Nanobody substitutions against a Bosea DUF3297 family protein

The starting design was a 117-residue nanobody modelled against a DUF3297 family protein from Bosea.

Target: MTETLPDRLSSNPNSPFYNEELLAKDIGVRFKGAEKTNVEEYCVSEGWVRLTAGNAKDRHGNPMTIKLKGTVEPYFRKAD

Starting design: QVQLVESGGGLVQAGGSLRLSCAASGIDISRLLLAWYRQDPGKQRALVARISPKGRTEYDDSVKGRFTISRDNAKNTVHLQMNSLKPEDTAVYYCNAASLIGRLQYWGQGTQVTVSS

Predicted starting complex, target first:
């Protein structure tokens, strides 16, 4: 993998956008110019992030999520 | 509020076994990287084992073949099965949950494991 993050990346292991190698790197996301934590998935071209909603689950046992629209900037975090 | 609560620590003789459990509340763990860390007095916390959302595991060399990390997403728990314990395994063990995307990280309060010769 080069140093470029993909347009879309998910931490959901059942998603086609799950990528174990990329997720092992330290990845941050800015949403509308501010750091966003607890991001399950992002998409830059469509302009959204998906967040988990606490520990709430749907009737199938999947975590409830919230999709927020806005400008998305993923990046590799520096070592702190 | 998010909490990680460890249990299953205690005193055990060398060669024995313990099973550590970590129960999460206030957050769903199914998309998180889960780990166990240990801390010796005066030292930084060190990774013992971790498990990805897809189930890929990684272990410190000193525990390979003796410890097994597992996750139960339905029960919102992570476990560390500790076999063939040695006095060198004595430490406080911490449960850790971290997002793979973003800067979310949570820690438990720790559970003492003491292995006597």
């Amino acid at each position: 993998m080069t140093e470029t993050l993909p347009d879309r990346l998910s931490s959901n292991p059942n998603s086609p956008f799950y990528n174990e190698e990329l997720l092992a790197k330290d990845i941050g996301v800015r949403f509308k110019g501010a750091e966003k934590t607890n991001v399950e998935e992002y998409c830059v071209s469509e302009g959204w992030v998906r967040l988990t909603a606490g520990n709430a689950k749907d009737r199938h046992g999947n975590p409830m999520t919230i999709k927020l629209k806005g400008t998305v900037e993923p990046y590799f975090r520096k070592a702190d | 509020q998010v909490q990680l609560v460890e249990s299953g620590g205690g005193l055990v003789q060398a060669g024995g076994s313990l099973r550590l459990s970590c129960a999460a509340s206030g957050i769903d763990i199914s998309r998180l990287l889960l780990a166990w860390y240990r801390q010796d007095p005066g030292k930084q916390r060190a990774l013992v084992a971790r498990i990805s959302p897809k189930g890929r595991t990684e272990y410190d060399d000193s525990v390979k073949g003796r410890f097994t990390i597992s996750r139960d997403n339905a029960k919102n728990t992570v476990h560390l099965q500790m076999n063939s314990l040695k006095p060198e395994d004595t430490a406080v063990y911490y449960c850790n949950a971290a997002s793979l995307i973003g800067r979310l990280q949570y820690w438990g309060q720790g559970t003492q494991v003491t292995v006597s010769s």

With each chain numbered sequentially, binder I101 in the CDR3 loop sat against target L9, S10, L23, V39 and Y42, a largely hydrophobic patch. The backbones of binder I101 and G102 hydrogen-bonded to those of target V39 and I27, respectively. In CDR1, D28 and R31 formed salt bridges with target K57 and E40, while CDR2 lay against target P13, Y18 and E20.

All structures and binding effects here were computed, not measured. Each variant was built on the best design so far, and its substitutions were carried forward only where stated.

1. R to K at position 31, S to G at 99 and G to D at 102 were together predicted to be strongly unfavorable for binding. Binder R31 had paired with target E40, and binder G102 with the backbone of target I27. The variant could not be placed reliably, so no new contacts explained the loss.

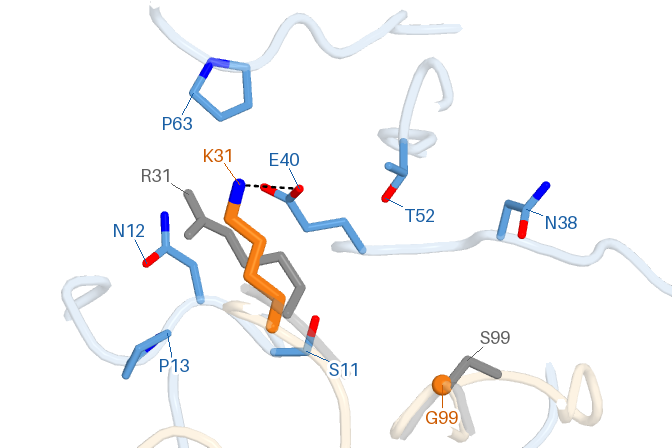
R to K at 31 and S to G at 99 near target P13, N38 and E40, with old side chains gray, new ones orange and target residues blue. Throughout, dashed lines are the polar contacts of just the one model drawn; the discussion ignores those that don't recur across predictions.

2. The binder with I to F at position 101 and L to Q at 104 was expected to bind far less avidly. Binder I101 had occupied the hydrophobic patch, and L104 had touched target N38. A rigid ring may have fitted poorly, but no dependable structure emerged to show it.

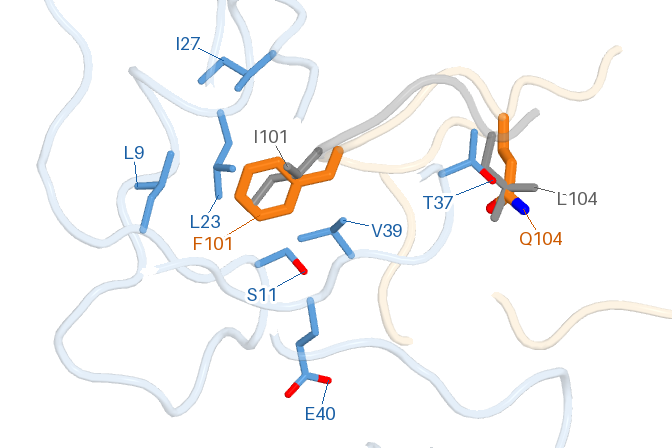
I to F at 101 and L to Q at 104, near target L9, T37 and V39.

3. R to Y at position 56 with R to P at 103 came out neutral for predicted binding. Binder Y56 still touched target E20, while position 103 exchanged target R77 and a salt bridge to target D80 for contact with target E35 and T37. Neither binder arginine seemed essential.

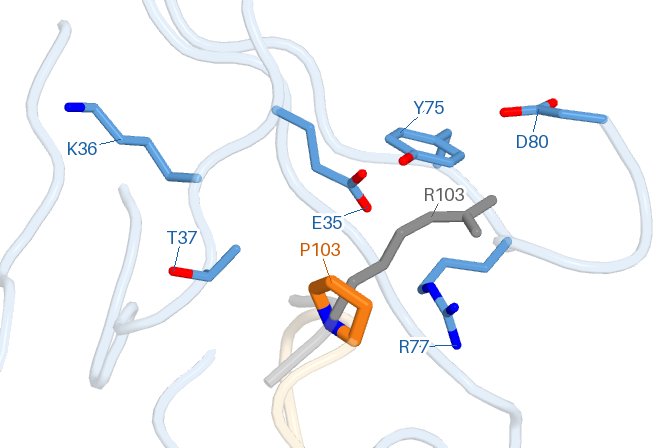
R to P at 103, near target E35, T37, R77 and D80.

4. The predicted consequence of D to T at position 28 and R to H at 31 was strengthened binding. Both CDR1 salt bridges gave way to hydrogen bonds, from binder T28 to the backbone of target N55 and from binder H31 to target E40 and N62. Uncharged polar groups usually cost less to remove from water, which may have helped, though neither substitution was tested alone. Both were carried forward.

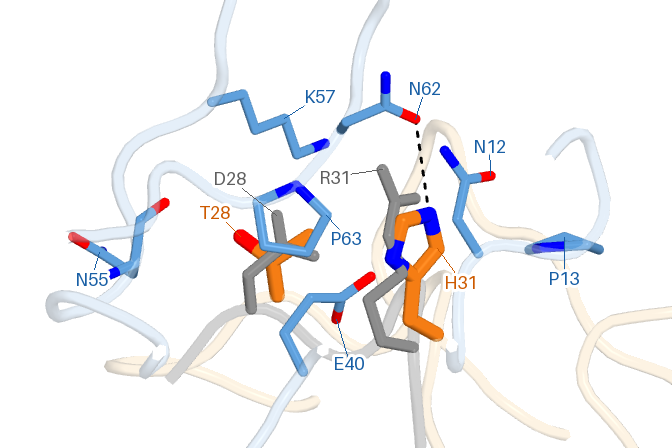
D to T at 28 and R to H at 31, near target E40, N55 and N62.

5. Under K to R at position 54, I to L at 101 and R to Y at 103, computed binding was preserved. Binder R54 added a hydrogen bond to the backbone of target P13, binder L101 occupied the hydrophobic patch, and position 103 lost a salt bridge, now with target D26. Gains and losses may have cancelled.

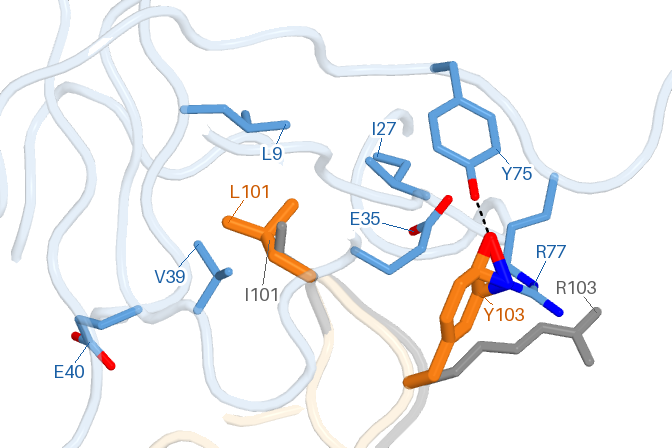
I to L at 101 and R to Y at 103, near target L9, V39 and R77.

6. With S to W at position 99, I to T at 101 and R to A at 103, the modelled interface bound far worse. Binder W99 reached target N38 and T52, but binder T101 no longer packed against target L23, V39 or Y42, and position 103 lost its salt bridge. Threonine was plausibly too small and polar for the patch.

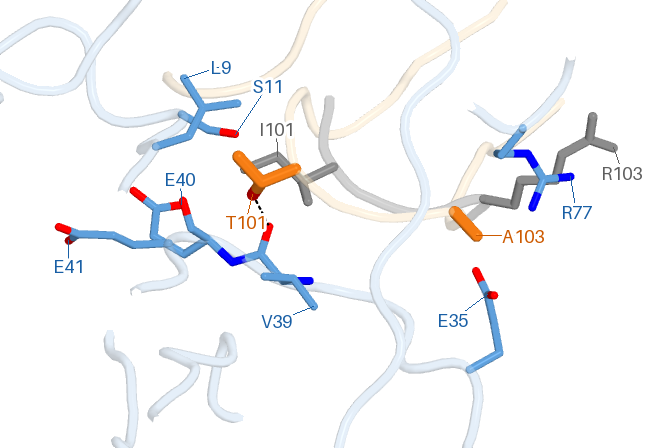
I to T at 101 and R to A at 103, near target L9, V39 and R77.

7. L to P at position 100, I to L at 101 and R to Y at 103 were predicted to be unfavorable. The last two had appeared in neutral variant 5, casting suspicion on proline. It touched target S11 and L23 just as leucine had, so any cost may have come from constraining the loop.

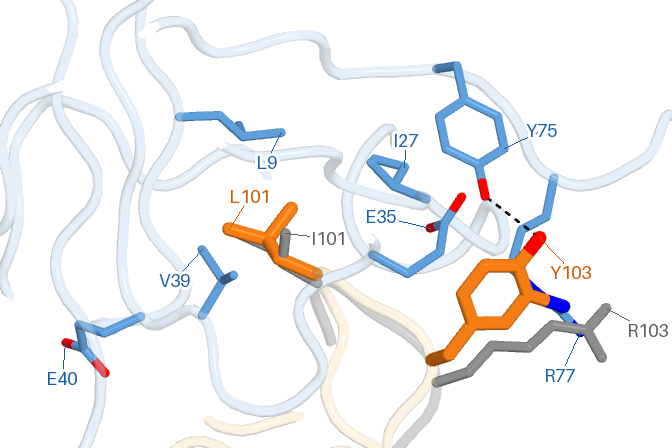
I to L at 101 and R to Y at 103, beside target I27, V39 and R77.

8. The binder with L to W at position 100 and R to D at 103 was expected to bind less avidly. Binder W100 left target S11 for target Y18 and E20. Binder D103 gave up the salt bridge and sat near target E35, where like charges probably repelled.

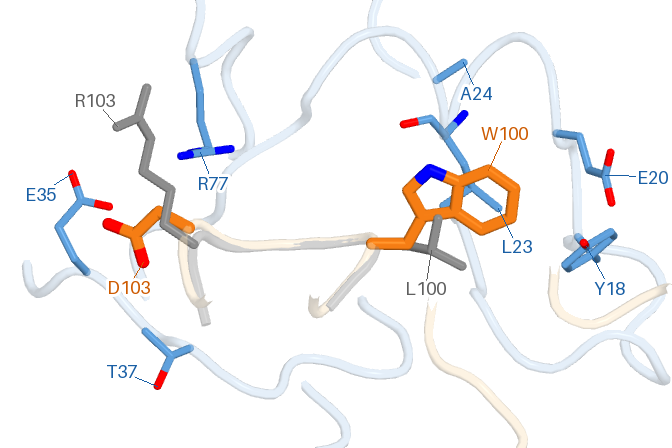
L to W at 100 and R to D at 103, near target Y18, L23 and E35.

9. I to F at position 27, S to I at 52 and L to Y at 100 made a losing combination for predicted binding. Binder position 27 stayed peripheral, and binder Y100 gained a hydrogen bond to target Y18. Binder I52, however, lacked the hydroxyl that had bonded to target E20, a possible cause of the decline.

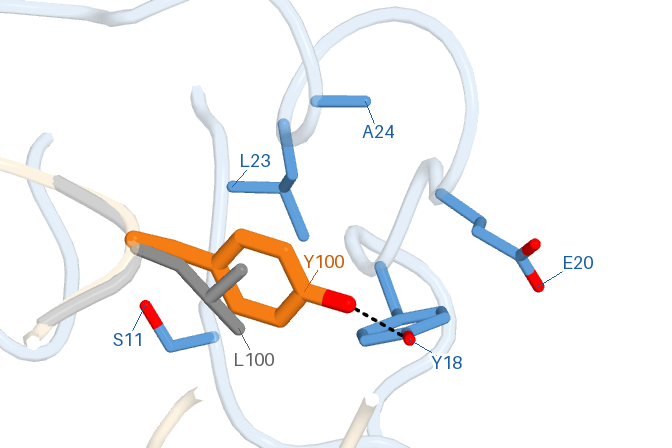
L to Y at 100, near target S11, Y18 and L23.

10. The computed consequence of T to Y at position 28 and I to W at 101 was greatly weakened binding. Binder W101 touched more of the target than isoleucine had, but binder Y28 lost the bond to target N55, and binder H31 lost packing against target S11 and E40. The added bulk may have unseated CDR1.

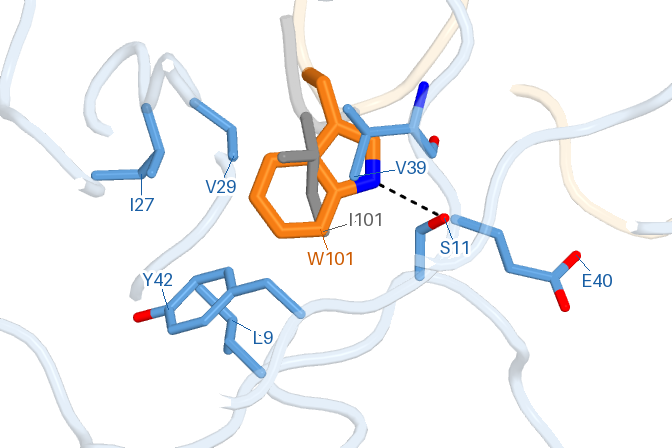
I to W at 101, near target L9, V29, V39 and Y42.

11. Under S to T at position 52 and S to F at 99, predicted binding improved. Binder T52 kept the hydrogen bond to target E20 and added packing there. Binder F99 traded a hydrogen bond to target T37 for contact with target N38 and T52. Either substitution could have made the fit closer, and both were carried forward.

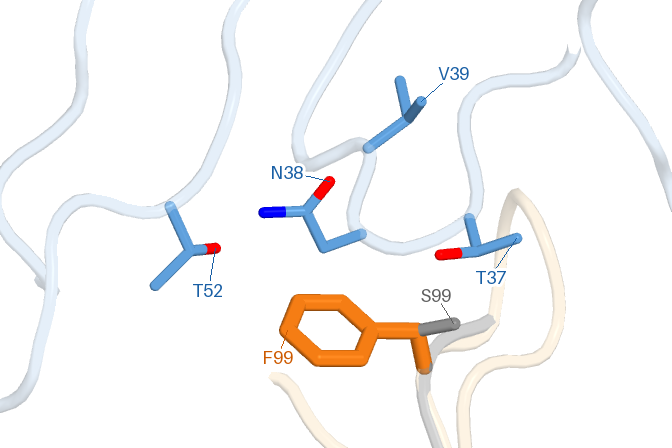
S to F at 99, near target T37, N38 and T52.

12. With R to E at position 56, L to M at 100 and I to S at 101, the modelled interface bound far worse. Binder S101 left the hydrophobic patch for target T37, and binder M100 moved in, apparently without compensating. Binder E56 also placed an acid against target E20.

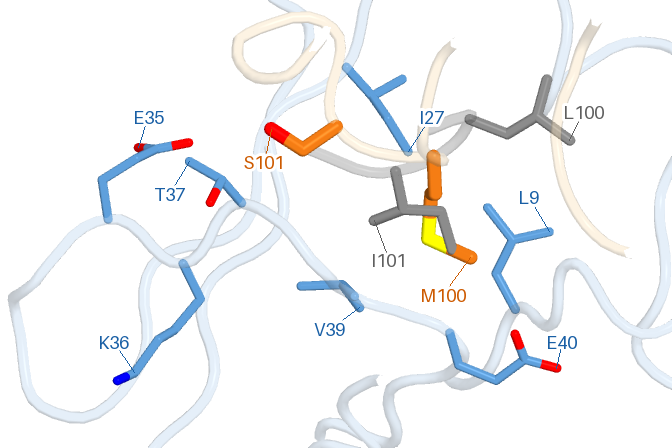
L to M at 100 and I to S at 101, near target L9, I27 and T37.

13. P to F at position 53, F to I at 99 and R to S at 103 were predicted to be highly unfavorable. Binder P53 had rested on target P13 and Y18, and binder F99 on target N38 and T52. The new arrangement was too uncertain to reveal a cause.

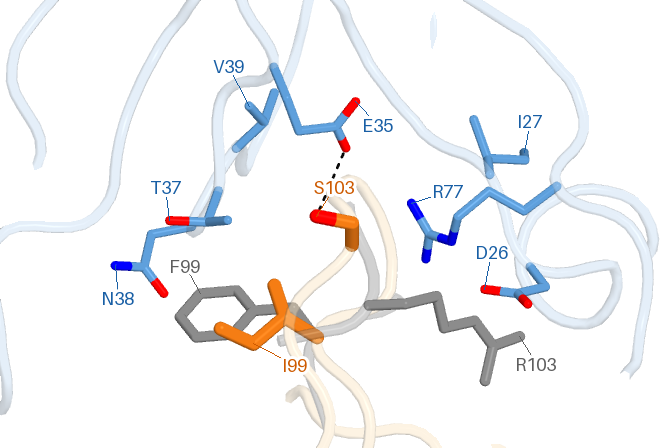
F to I at 99 and R to S at 103, near target D26, N38 and R77.

14. The binder with K to R at position 54, R to G at 103 and L to G at 104 was expected to bind more avidly. Binder R54 added a hydrogen bond to the backbone of target P13. The glycines shed side-chain contacts, although binder G104 kept its backbone bond to target T37. Since R54 had also appeared in neutral variant 5, a more flexible CDR3 may have contributed. All three were carried forward.

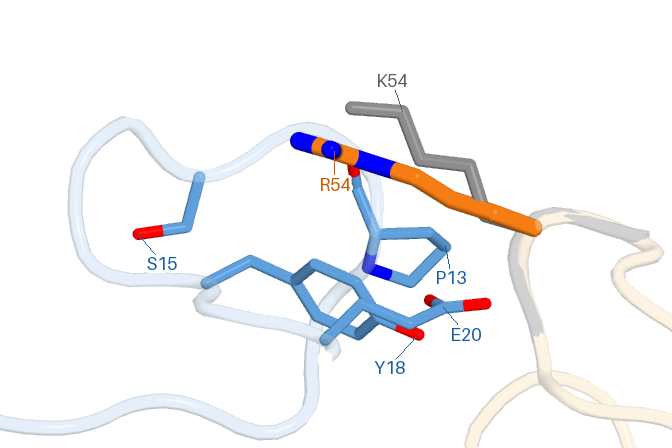
K to R at 54, near target P13 and Y18.

15. H to D at position 31 with I to S at 101 lost heavily in predicted binding. No trustworthy placement was found. Judging from the old contacts, aspartate may have repelled target E40, while serine probably left the hydrophobic patch unfilled.

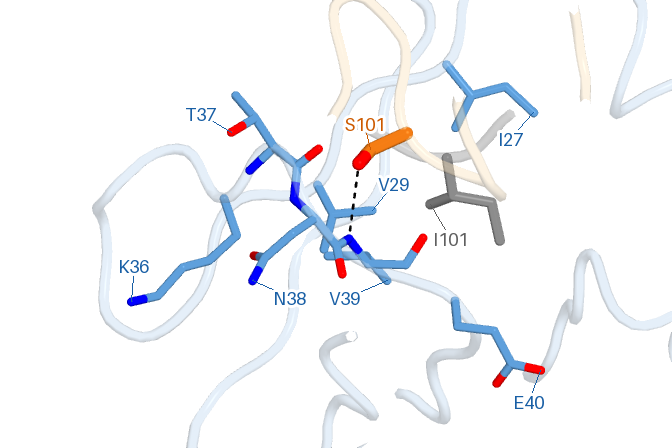
I to S at 101, near target I27, T37 and V39.

16. The predicted consequence of G to Y at position 26 and G to N at 102 was much weaker binding. Binder Y26 only grazed the target. Binder N102 added contacts with target K36 and T37, but binder I101 lost its backbone bond to target V39, suggesting that a side chain at 102 distorted the loop.

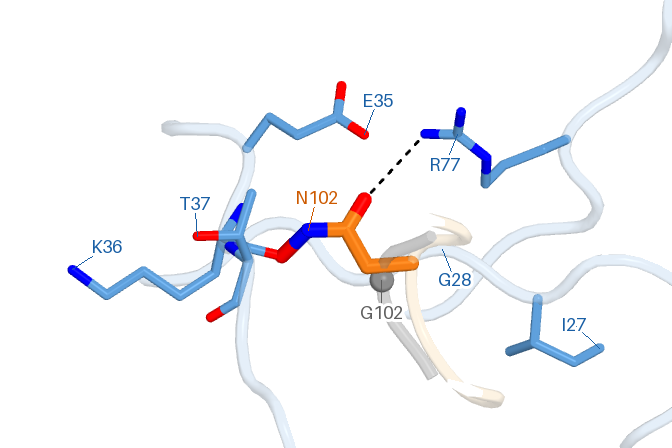
G to N at 102, near target I27, K36 and T37.

17. Under H to P at position 31 and F to L at 99, computed binding was impaired. Binder P31 lost the hydrogen bond to target E40 and packing against target N12, P13 and P63, while binder L99 no longer reached target T37. New hydrogen bonds elsewhere apparently did not compensate.

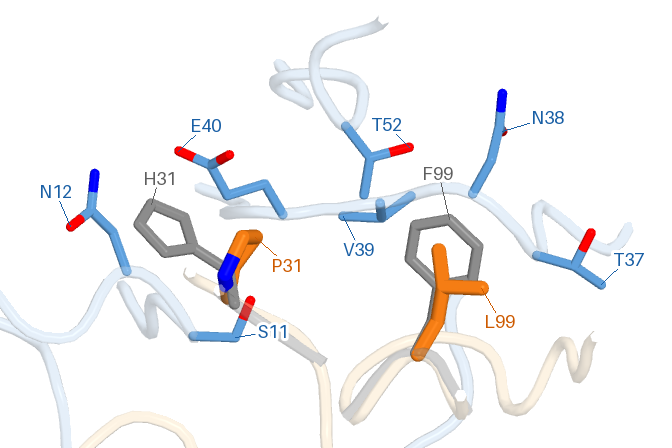
H to P at 31 and F to L at 99, near target S11, N38 and E40.

The best design overall was variant 14, predicted to bind far better than the start, with a confidently modelled interface.

Final design: QVQLVESGGGLVQAGGSLRLSCAASGITISHLLLAWYRQDPGKQRALVARITPRGRTEYDDSVKGRFTISRDNAKNTVHLQMNSLKPEDTAVYYCNAAFLIGGGQYWGQGTQVTVSS

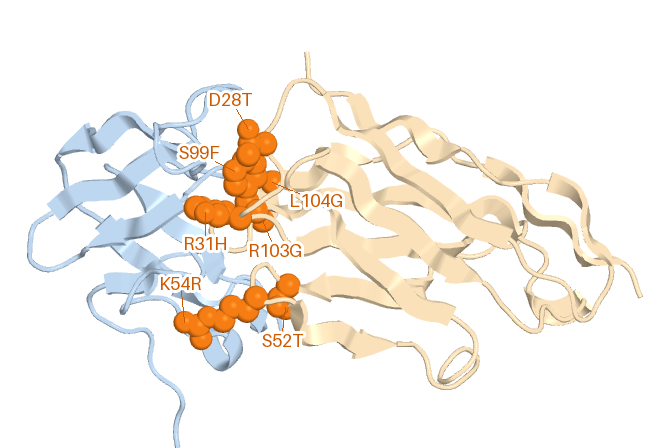
The final complex, with the target pale blue, the binder pale orange and side chains that differ from the start as orange spheres.

The predictions favored a medium-sized aliphatic residue at binder position 101, isoleucine or possibly leucine, against target L9, L23 and V39. Every variant with a small polar or aromatic residue there fared far worse, though always alongside other substitutions. Around it, the favored CDR3 had F99 against target N38 and T52, L100 against target L23, and glycines at 102 to 104, with backbone bonds to target I27 and T37. A salt bridge from position 103 appeared dispensable.

In the other loops, the predictions favored side chains that could both pack and hydrogen-bond: binder H31 at target E40, binder T52 at target E20 and binder R54 at target P13, supported by binder T28 and P53. They argued against acids near target E20, E35 or E40, proline at binder position 31 or 100, aromatic rings at 100, and replacing binder G102. Extra contacts alone did not ensure better predicted binding.